# A helical minibinder against a Sinorhizobium BON domain

A tryptophan in a loop was the landmark of this site on a BON domain-containing protein from Sinorhizobium. Beside it lay a phenylalanine, a tyrosine and small strand residues, bordered by acidic side chains. All structures and binding effects described here were computed, and none was measured.

Target sequence: MSDTSNIFHVFPKKTKKRSEEPDIETAVTQALSSTGALDASYVFVTADGAEVTLAGWVHTRREIATAIDIACSVSGVRAVRNELSLD

Starting binder, 92 residues: SSAKRVAEVIRMFEYIYLSAKGRLPRLKELIDRARRRARGGSASEVLEELADDAEDIVREAERRGLTHLARKAKILLSFVERTLRKVRAEES

Modelled complex:
Amino acid sequence: MSDTSNIFHVFPKKTKKRSEEPDIETAVTQALSSTGALDASYVFVTADGAEVTLAGWVHTRREIATAIDIACSVSGVRAVRNELSLD
Amino acid sequence: SSAKRVAEVIRMFEYIYLSAKGRLPRLKELIDRARRRARGGSASEVLEELADDAEDIVREAERRGLTHLARKAKILLSFVERTLRKVRAEES
């Protein structure tokens, strides 16, 4: 890299903070919290690339199925790993 | 942020403590200590300690035949380990 001091790399995106698109982990968390179809108070989400893991506790097996369905529906999610358990 | 991730892990420990209804009394001291350390310390160091603590809770619950609590503690351990990996990546 024998560059002069006047050479600047421009990032591919604008320097304005960022597009307001939330990452997958945040998007899944928000989808679960806004649904009304389950109590997501103790549902915790981690993402590794496009794979999302749901951990924690819900009240019913139906809520587990609902949480998985919602997570699968979020844009960018390619796989959901279920680590939820019944309370 | 790493502070938010630590807080989520502590909430999981608190949930297990409440579910235990006094059967795992060391959880109270553990949670109080973790909260203090989170205010002044490295998030990864706190999570490393919490991972060790989660392993201890799994073993204690299994030894005492507290099957439901052991299952909850295993979910906690997995979450702490994943959270630690995320925090380490964010700190690099």

The binder used two helices. From helix 1, Met12 lay against the target's Phe44 and Trp57, Tyr15 against its Tyr42 and Trp57, and Arg5 paired with its Glu25. From helix 4, Lys72 and Ile75 also met the tryptophan, while Phe79, Arg82 and Lys86 faced the strands. Each design introduced substitutions into the best binder so far, called the parent.

## Helix 4 across the loop and strands

The Lys72Phe/Phe79Lys design's predicted engagement with the target faded. In the parent, Lys72 lay along target Trp57 and formed a salt bridge with Asp87, while Phe79 covered target Phe44, Thr46 and Ala55. The variant could not be placed reliably, but a charge on that largely nonpolar patch was a plausible liability.

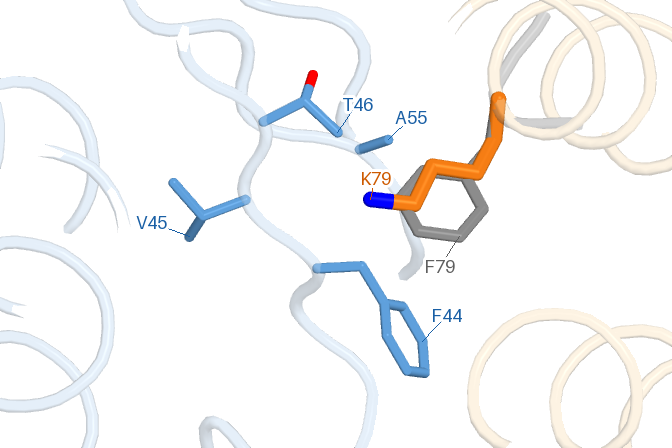
Phe79Lys laid onto the parent's pose near target Phe44, Thr46 and Ala55, with the old side chain gray, the new one orange and target residues blue. Throughout, dashed lines are the polar contacts of just the one model drawn; the text follows the consensus of the predictions, so the two can differ.

Once Lys72Leu/Lys86Ala was made, the binder was expected to grip more loosely than the parent. Both substitutions removed salt bridges, from binder Lys72 to target Asp87 and from binder Lys86 to target Glu25. The resulting pose was uncertain, and the two losses could not be weighed separately.

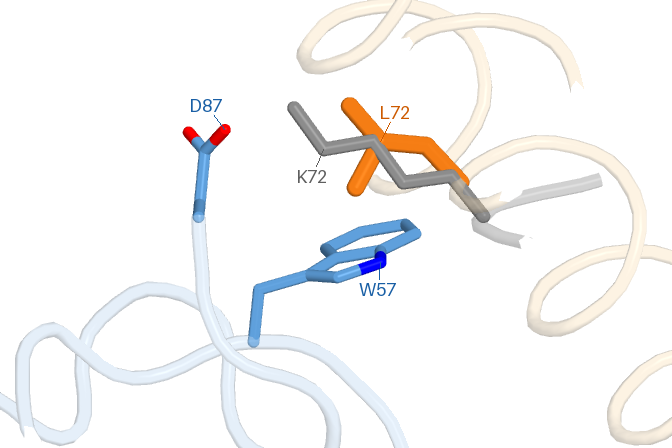
Lys72Leu beside target Trp57 and Asp87.

Following Arg71Thr/Ile75Arg, modelled binding was weaker. Binder Arg71 had only grazed target Ser85, whereas Ile75 had rested on Trp57 and Ser85. No dependable pose emerged, though a long, charged arginine may have been hard to accommodate beside the tryptophan.

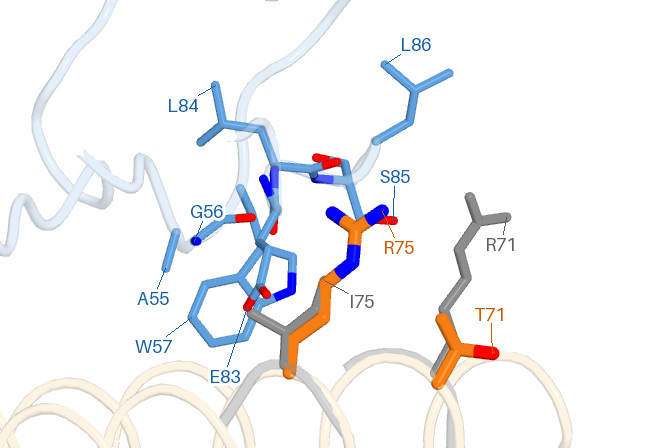
Ile75Arg/Arg71Thr laid onto the parent's pose near target Trp57, Glu83 and Ser85.

Arg11Leu/Lys72Glu/Ile75Gly amounted to a large predicted loss, with no trustworthy pose. Binder Arg11 had hydrogen-bonded to the backbone of target Ser41, which a leucine side chain cannot do. Glutamate at 72 would have faced the like charge of target Asp87, and glycine at 75 offered no side chain and tends to destabilize helices. Any of these could have contributed.

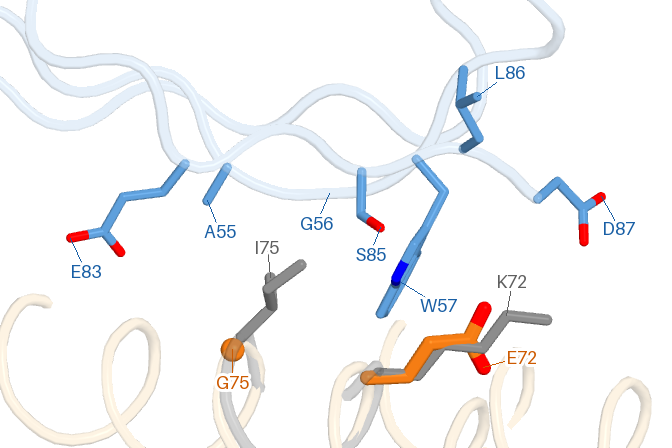
Ile75Gly/Lys72Glu laid onto the parent's pose near target Trp57, Ser85 and Asp87.

The Arg71Gln/Lys86Leu design's engagement likely intensified, according to the prediction, and it became the parent. Gln71 made no lasting contact. Binder Leu86 gave up the lysine's bonds to target Glu25 and the Ala47 backbone and settled against Thr46, where binder Arg82 now packed too. Nonpolar contact with the threonine may have repaid the loss of an exposed salt bridge, whose attraction water weakens.

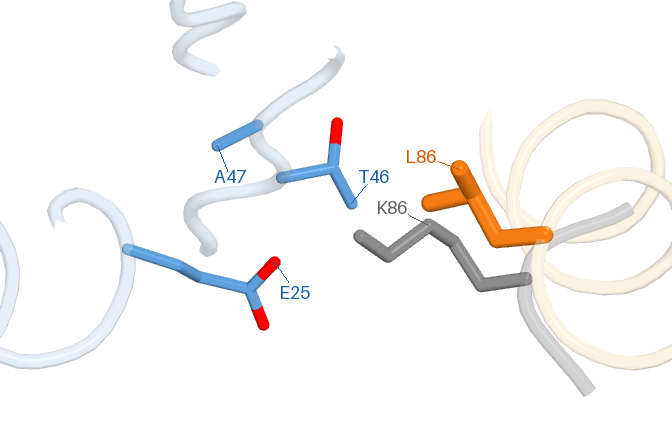
Lys86Leu near target Glu25, Thr46 and Ala47.

## The aromatic patch and its acidic border

Once Met12Glu/Ile16Leu/Ser78Asn was made, the expected grip was far looser than the parent's. Binder Met12 had spanned target Phe44 and Trp57, Ile16 had touched Trp57, and Ser78 had hydrogen-bonded to Glu83. The new arrangement was unresolved, but burying a carboxylate between aromatic rings seemed the likeliest cost.

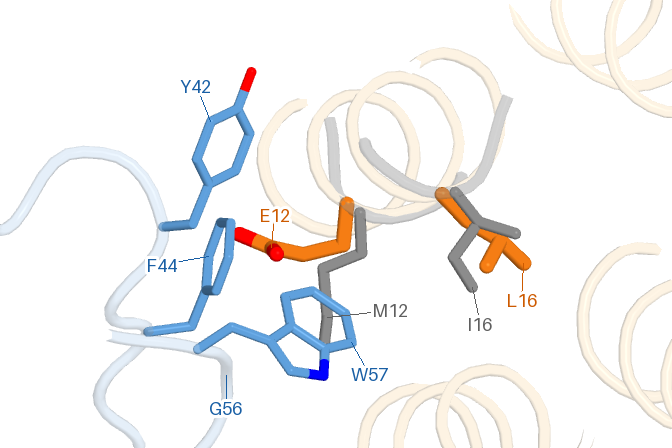
Met12Glu/Ile16Leu laid onto the parent's pose near target Tyr42, Phe44 and Trp57.

Following Glu8Asn/Ser19Lys, the binder was predicted to bind much more strongly, and both substitutions were carried forward. In helix 1, Asn8 lay against target Phe44 as the glutamate had. Ser19 had lacked a stable partner, but the longer Lys19 reached target Asp87 to form a salt bridge. That pairing and the removal of a negative charge near an acidic surface could both have helped.

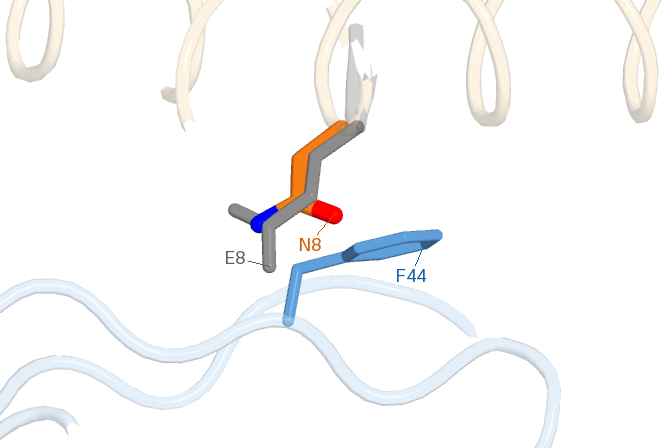
Glu8Asn beside target Phe44.

Ile75Phe/Phe79Met/Leu86Ile was a large loss for computed binding. Binder Phe75 extended beyond target Trp57 to Gly56 and Glu83, but Met79 retained only Ala55, losing Phe44 and Thr46. Ile86 merely brushed target Thr46, where leucine had by then covered Thr46 and Asp48, and binder Arg82 left target Thr53. Extra bulk near the tryptophan apparently could not offset thinner coverage of the strands.

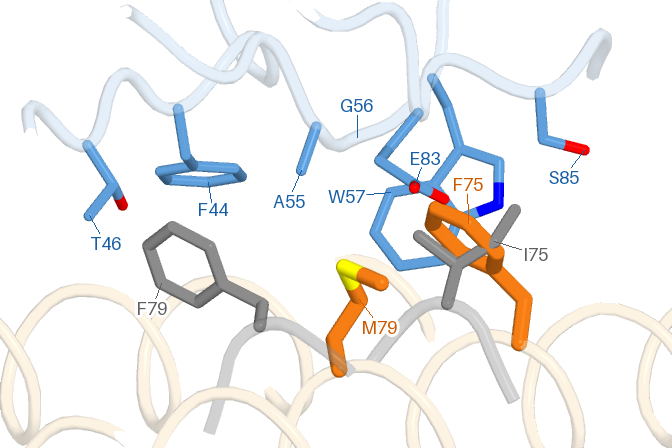
Ile75Phe/Phe79Met near target Phe44, Thr46, Ala55 and Trp57.

The His68Arg/Ile75Ser/Ser78Arg design's predicted engagement intensified, making it the next parent. Neither residue at binder position 68 held a contact, and Ser75 only skimmed target Trp57 and Ser85. Arg78, however, turned the serine's faint touch on target Glu83 into a salt bridge. This was the most visible gain, although no design isolated it, and the isoleucine's packing proved dispensable in this combination.

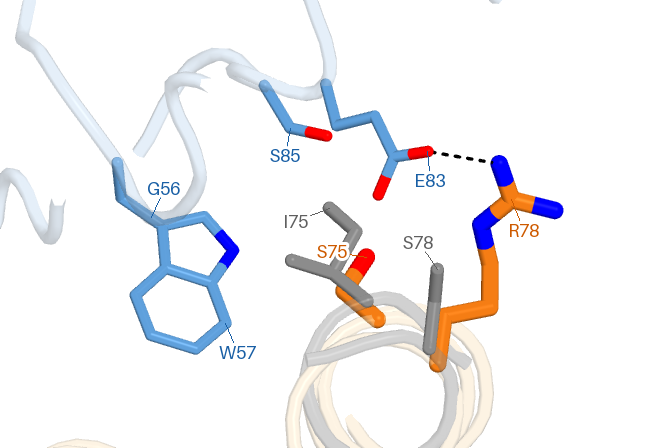
Ile75Ser/Ser78Arg near target Trp57, Glu83 and Ser85.

Once Tyr15Glu/Arg78Leu was made, the modelled grip became far looser, and the pose uncertain. Binder Tyr15 had contacted target Tyr42 and Trp57 while hydrogen-bonding to Asp87. Glutamate replaced that ring with a potentially repulsive charge, and leucine at 78 could not keep the salt bridge to target Glu83.

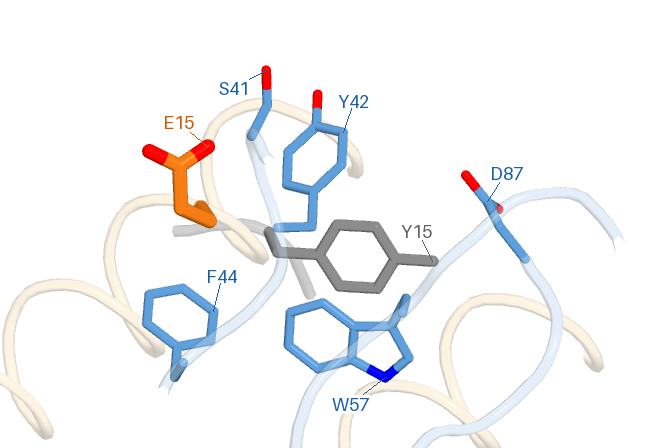
Tyr15Glu near target Tyr42, Trp57 and Asp87.

## The strand edge and the face of helix 1

Following Gln71Met/Arg82His/Leu86Tyr, predicted binding was much weaker. Binder position 71 remained out of contact. Tyr86 kept the packing on target Thr46 and Asp48 and added a hydrogen bond to Thr53, while binder Ser75 gained one to target Ser85. His82 touched target Thr53 and Arg81 but lacked the arginine's salt bridge to Glu83. That bridge may have mattered more than the new bonds, even though Arg82 sat near the like charge of target Arg81.

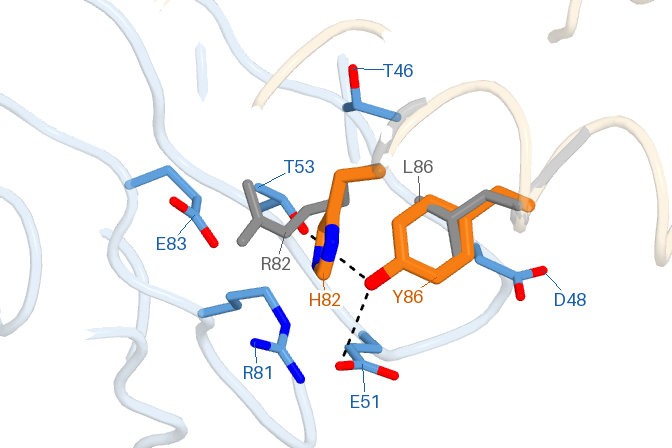
Leu86Tyr/Arg82His near target Thr46, Thr53, Arg81 and Glu83, with the old binder laid onto the new pose.

Met12Arg/Arg78Tyr came out as a large predicted loss. It put a charge where methionine had lain against target Phe44 and Trp57, and removed one that had paired with target Glu83. Arginine can stack on aromatic rings, but no reliable pose showed it doing so here.

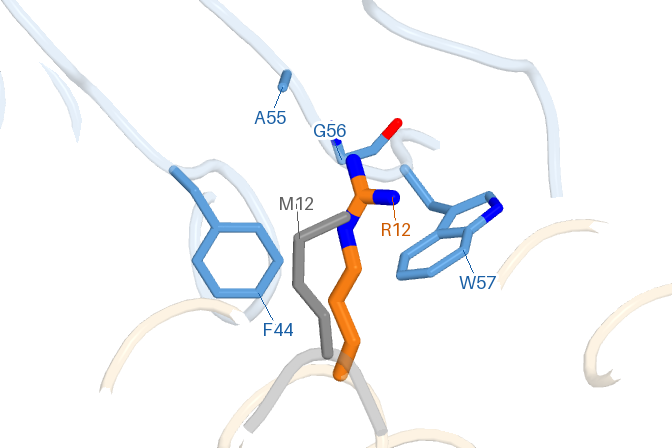
Met12Arg near target Phe44, Ala55 and Trp57.

The Met12Leu/Arg82Gln design's computed engagement faded sharply, again without a credible pose. Leucine remained hydrophobic, but its branched shape may have fitted target Phe44 and Trp57 less well than flexible methionine. Neutral glutamine also gave up binder Arg82's salt bridge to target Glu83, so the blame could not be assigned.

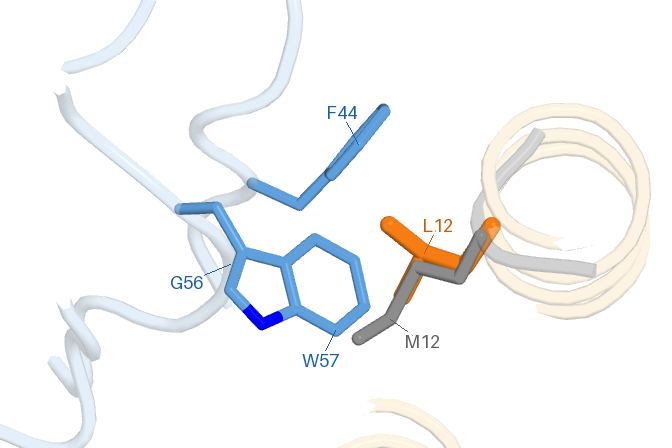
Met12Leu beside target Phe44 and Trp57.

Once Arg11Lys/Tyr15Glu was made, the binder was expected to hold more loosely than the parent. Lys11 preserved the contacts with the target's Ser41 backbone and Phe44, adding Tyr42. Glu15 still touched target Tyr42 and Trp57 and hydrogen-bonded to the former, but now stood near Asp87, a likely source of repulsion. Elsewhere, binder Ser75 and Arg82 gained hydrogen bonds, and binder Leu86 lost target Asp48.

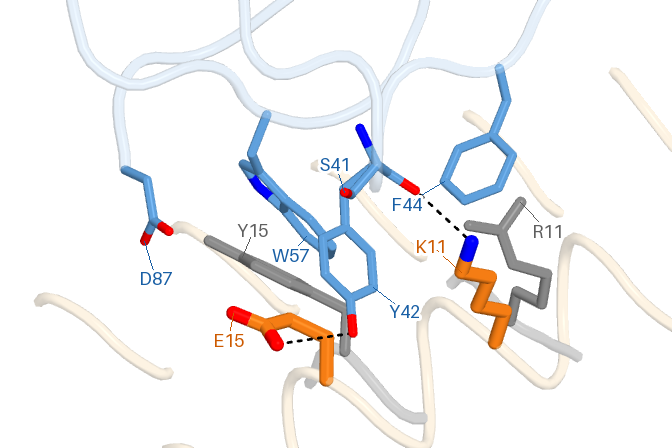
Tyr15Glu/Arg11Lys near target Ser41, Tyr42, Trp57 and Asp87.

Following Arg11Lys/Lys72Phe/Leu86Ile, predicted binding was about as strong as before, and the parent was retained. Lys11 again kept the arginine's contacts. Phe72 lay on target Trp57 and Asp87 without a salt bridge, binder Tyr15 lost its hydrogen bond to Asp87, and Ile86 kept only target Thr46. New hydrogen bonds from binder Arg68 to the target's Asp87 backbone and from binder Arg82 to target Thr53 may have compensated. The tolerance of Lys11 and Phe72 here cast more suspicion on their earlier companions, Glu15 and Lys79.

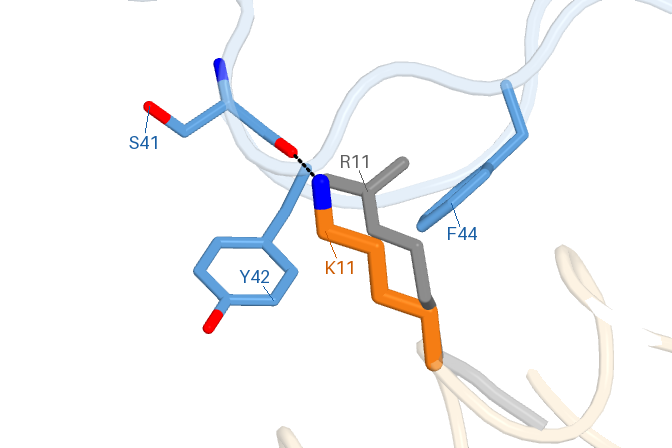
Arg11Lys beside target Ser41, Tyr42 and Phe44.

Met12Ile/Leu18Met/Arg82Ser was a large loss for modelled binding. Ile12 still contacted target Phe44 and Trp57, while Met18 lost the leucine's marginal touch on Tyr42. Ser82 no longer reached target Thr53 or Glu83, and binder Leu86 slipped off target Asp48. The clearest damage thus lay around position 82, although a poorer fit at 12 could not be excluded.

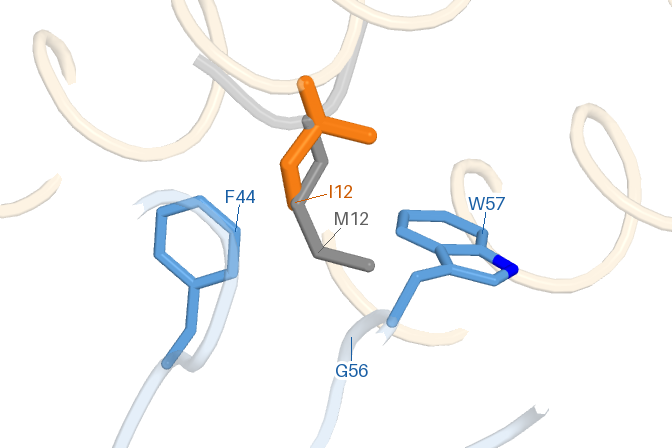
Met12Ile beside target Phe44 and Trp57.

## The whole interface

The best design overall carried Glu8Asn/Ser19Lys/His68Arg/Arg71Gln/Ile75Ser/Ser78Arg/Lys86Leu. It was predicted to bind far better than the starting binder, with a confidently modelled interface.

Final binder: SSAKRVANVIRMFEYIYLKAKGRLPRLKELIDRARRRARGGSASEVLEELADDAEDIVREAERRGLTRLAQKAKSLLRFVERTLRLVRAEES

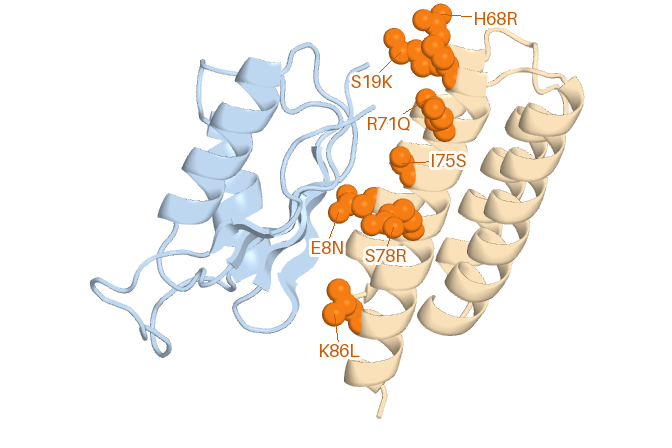
The final complex, with the target pale blue, the binder pale orange and side chains that differ from the start as orange spheres.

The predictions favored uncharged packing at the center: binder Met12 against target Phe44 and Trp57, Tyr15 against target Tyr42 and Trp57, and Phe79 over target Phe44, Thr46 and Ala55. Leucine at binder position 86 extended this cover to target Thr46 and Asp48. Position 75 could be as small as serine, neutral asparagine suited position 8, and either arginine or lysine at 11 could bond to the target's Ser41 backbone.

Around that center, the predictions favored long, positive side chains facing the target's acids: binder Arg5 toward Glu25, Lys19 and Lys72 toward Asp87, and Arg78 and Arg82 toward Glu83. Lys72 was replaceable by phenylalanine in one combination. They disfavored designs with charges at binder positions 12 or 79, acids near target Asp87, or any tested replacement of Met12, Phe79, Arg78 or Arg82. Because substitutions always came in groups, these preferences remained inferences about individual residues.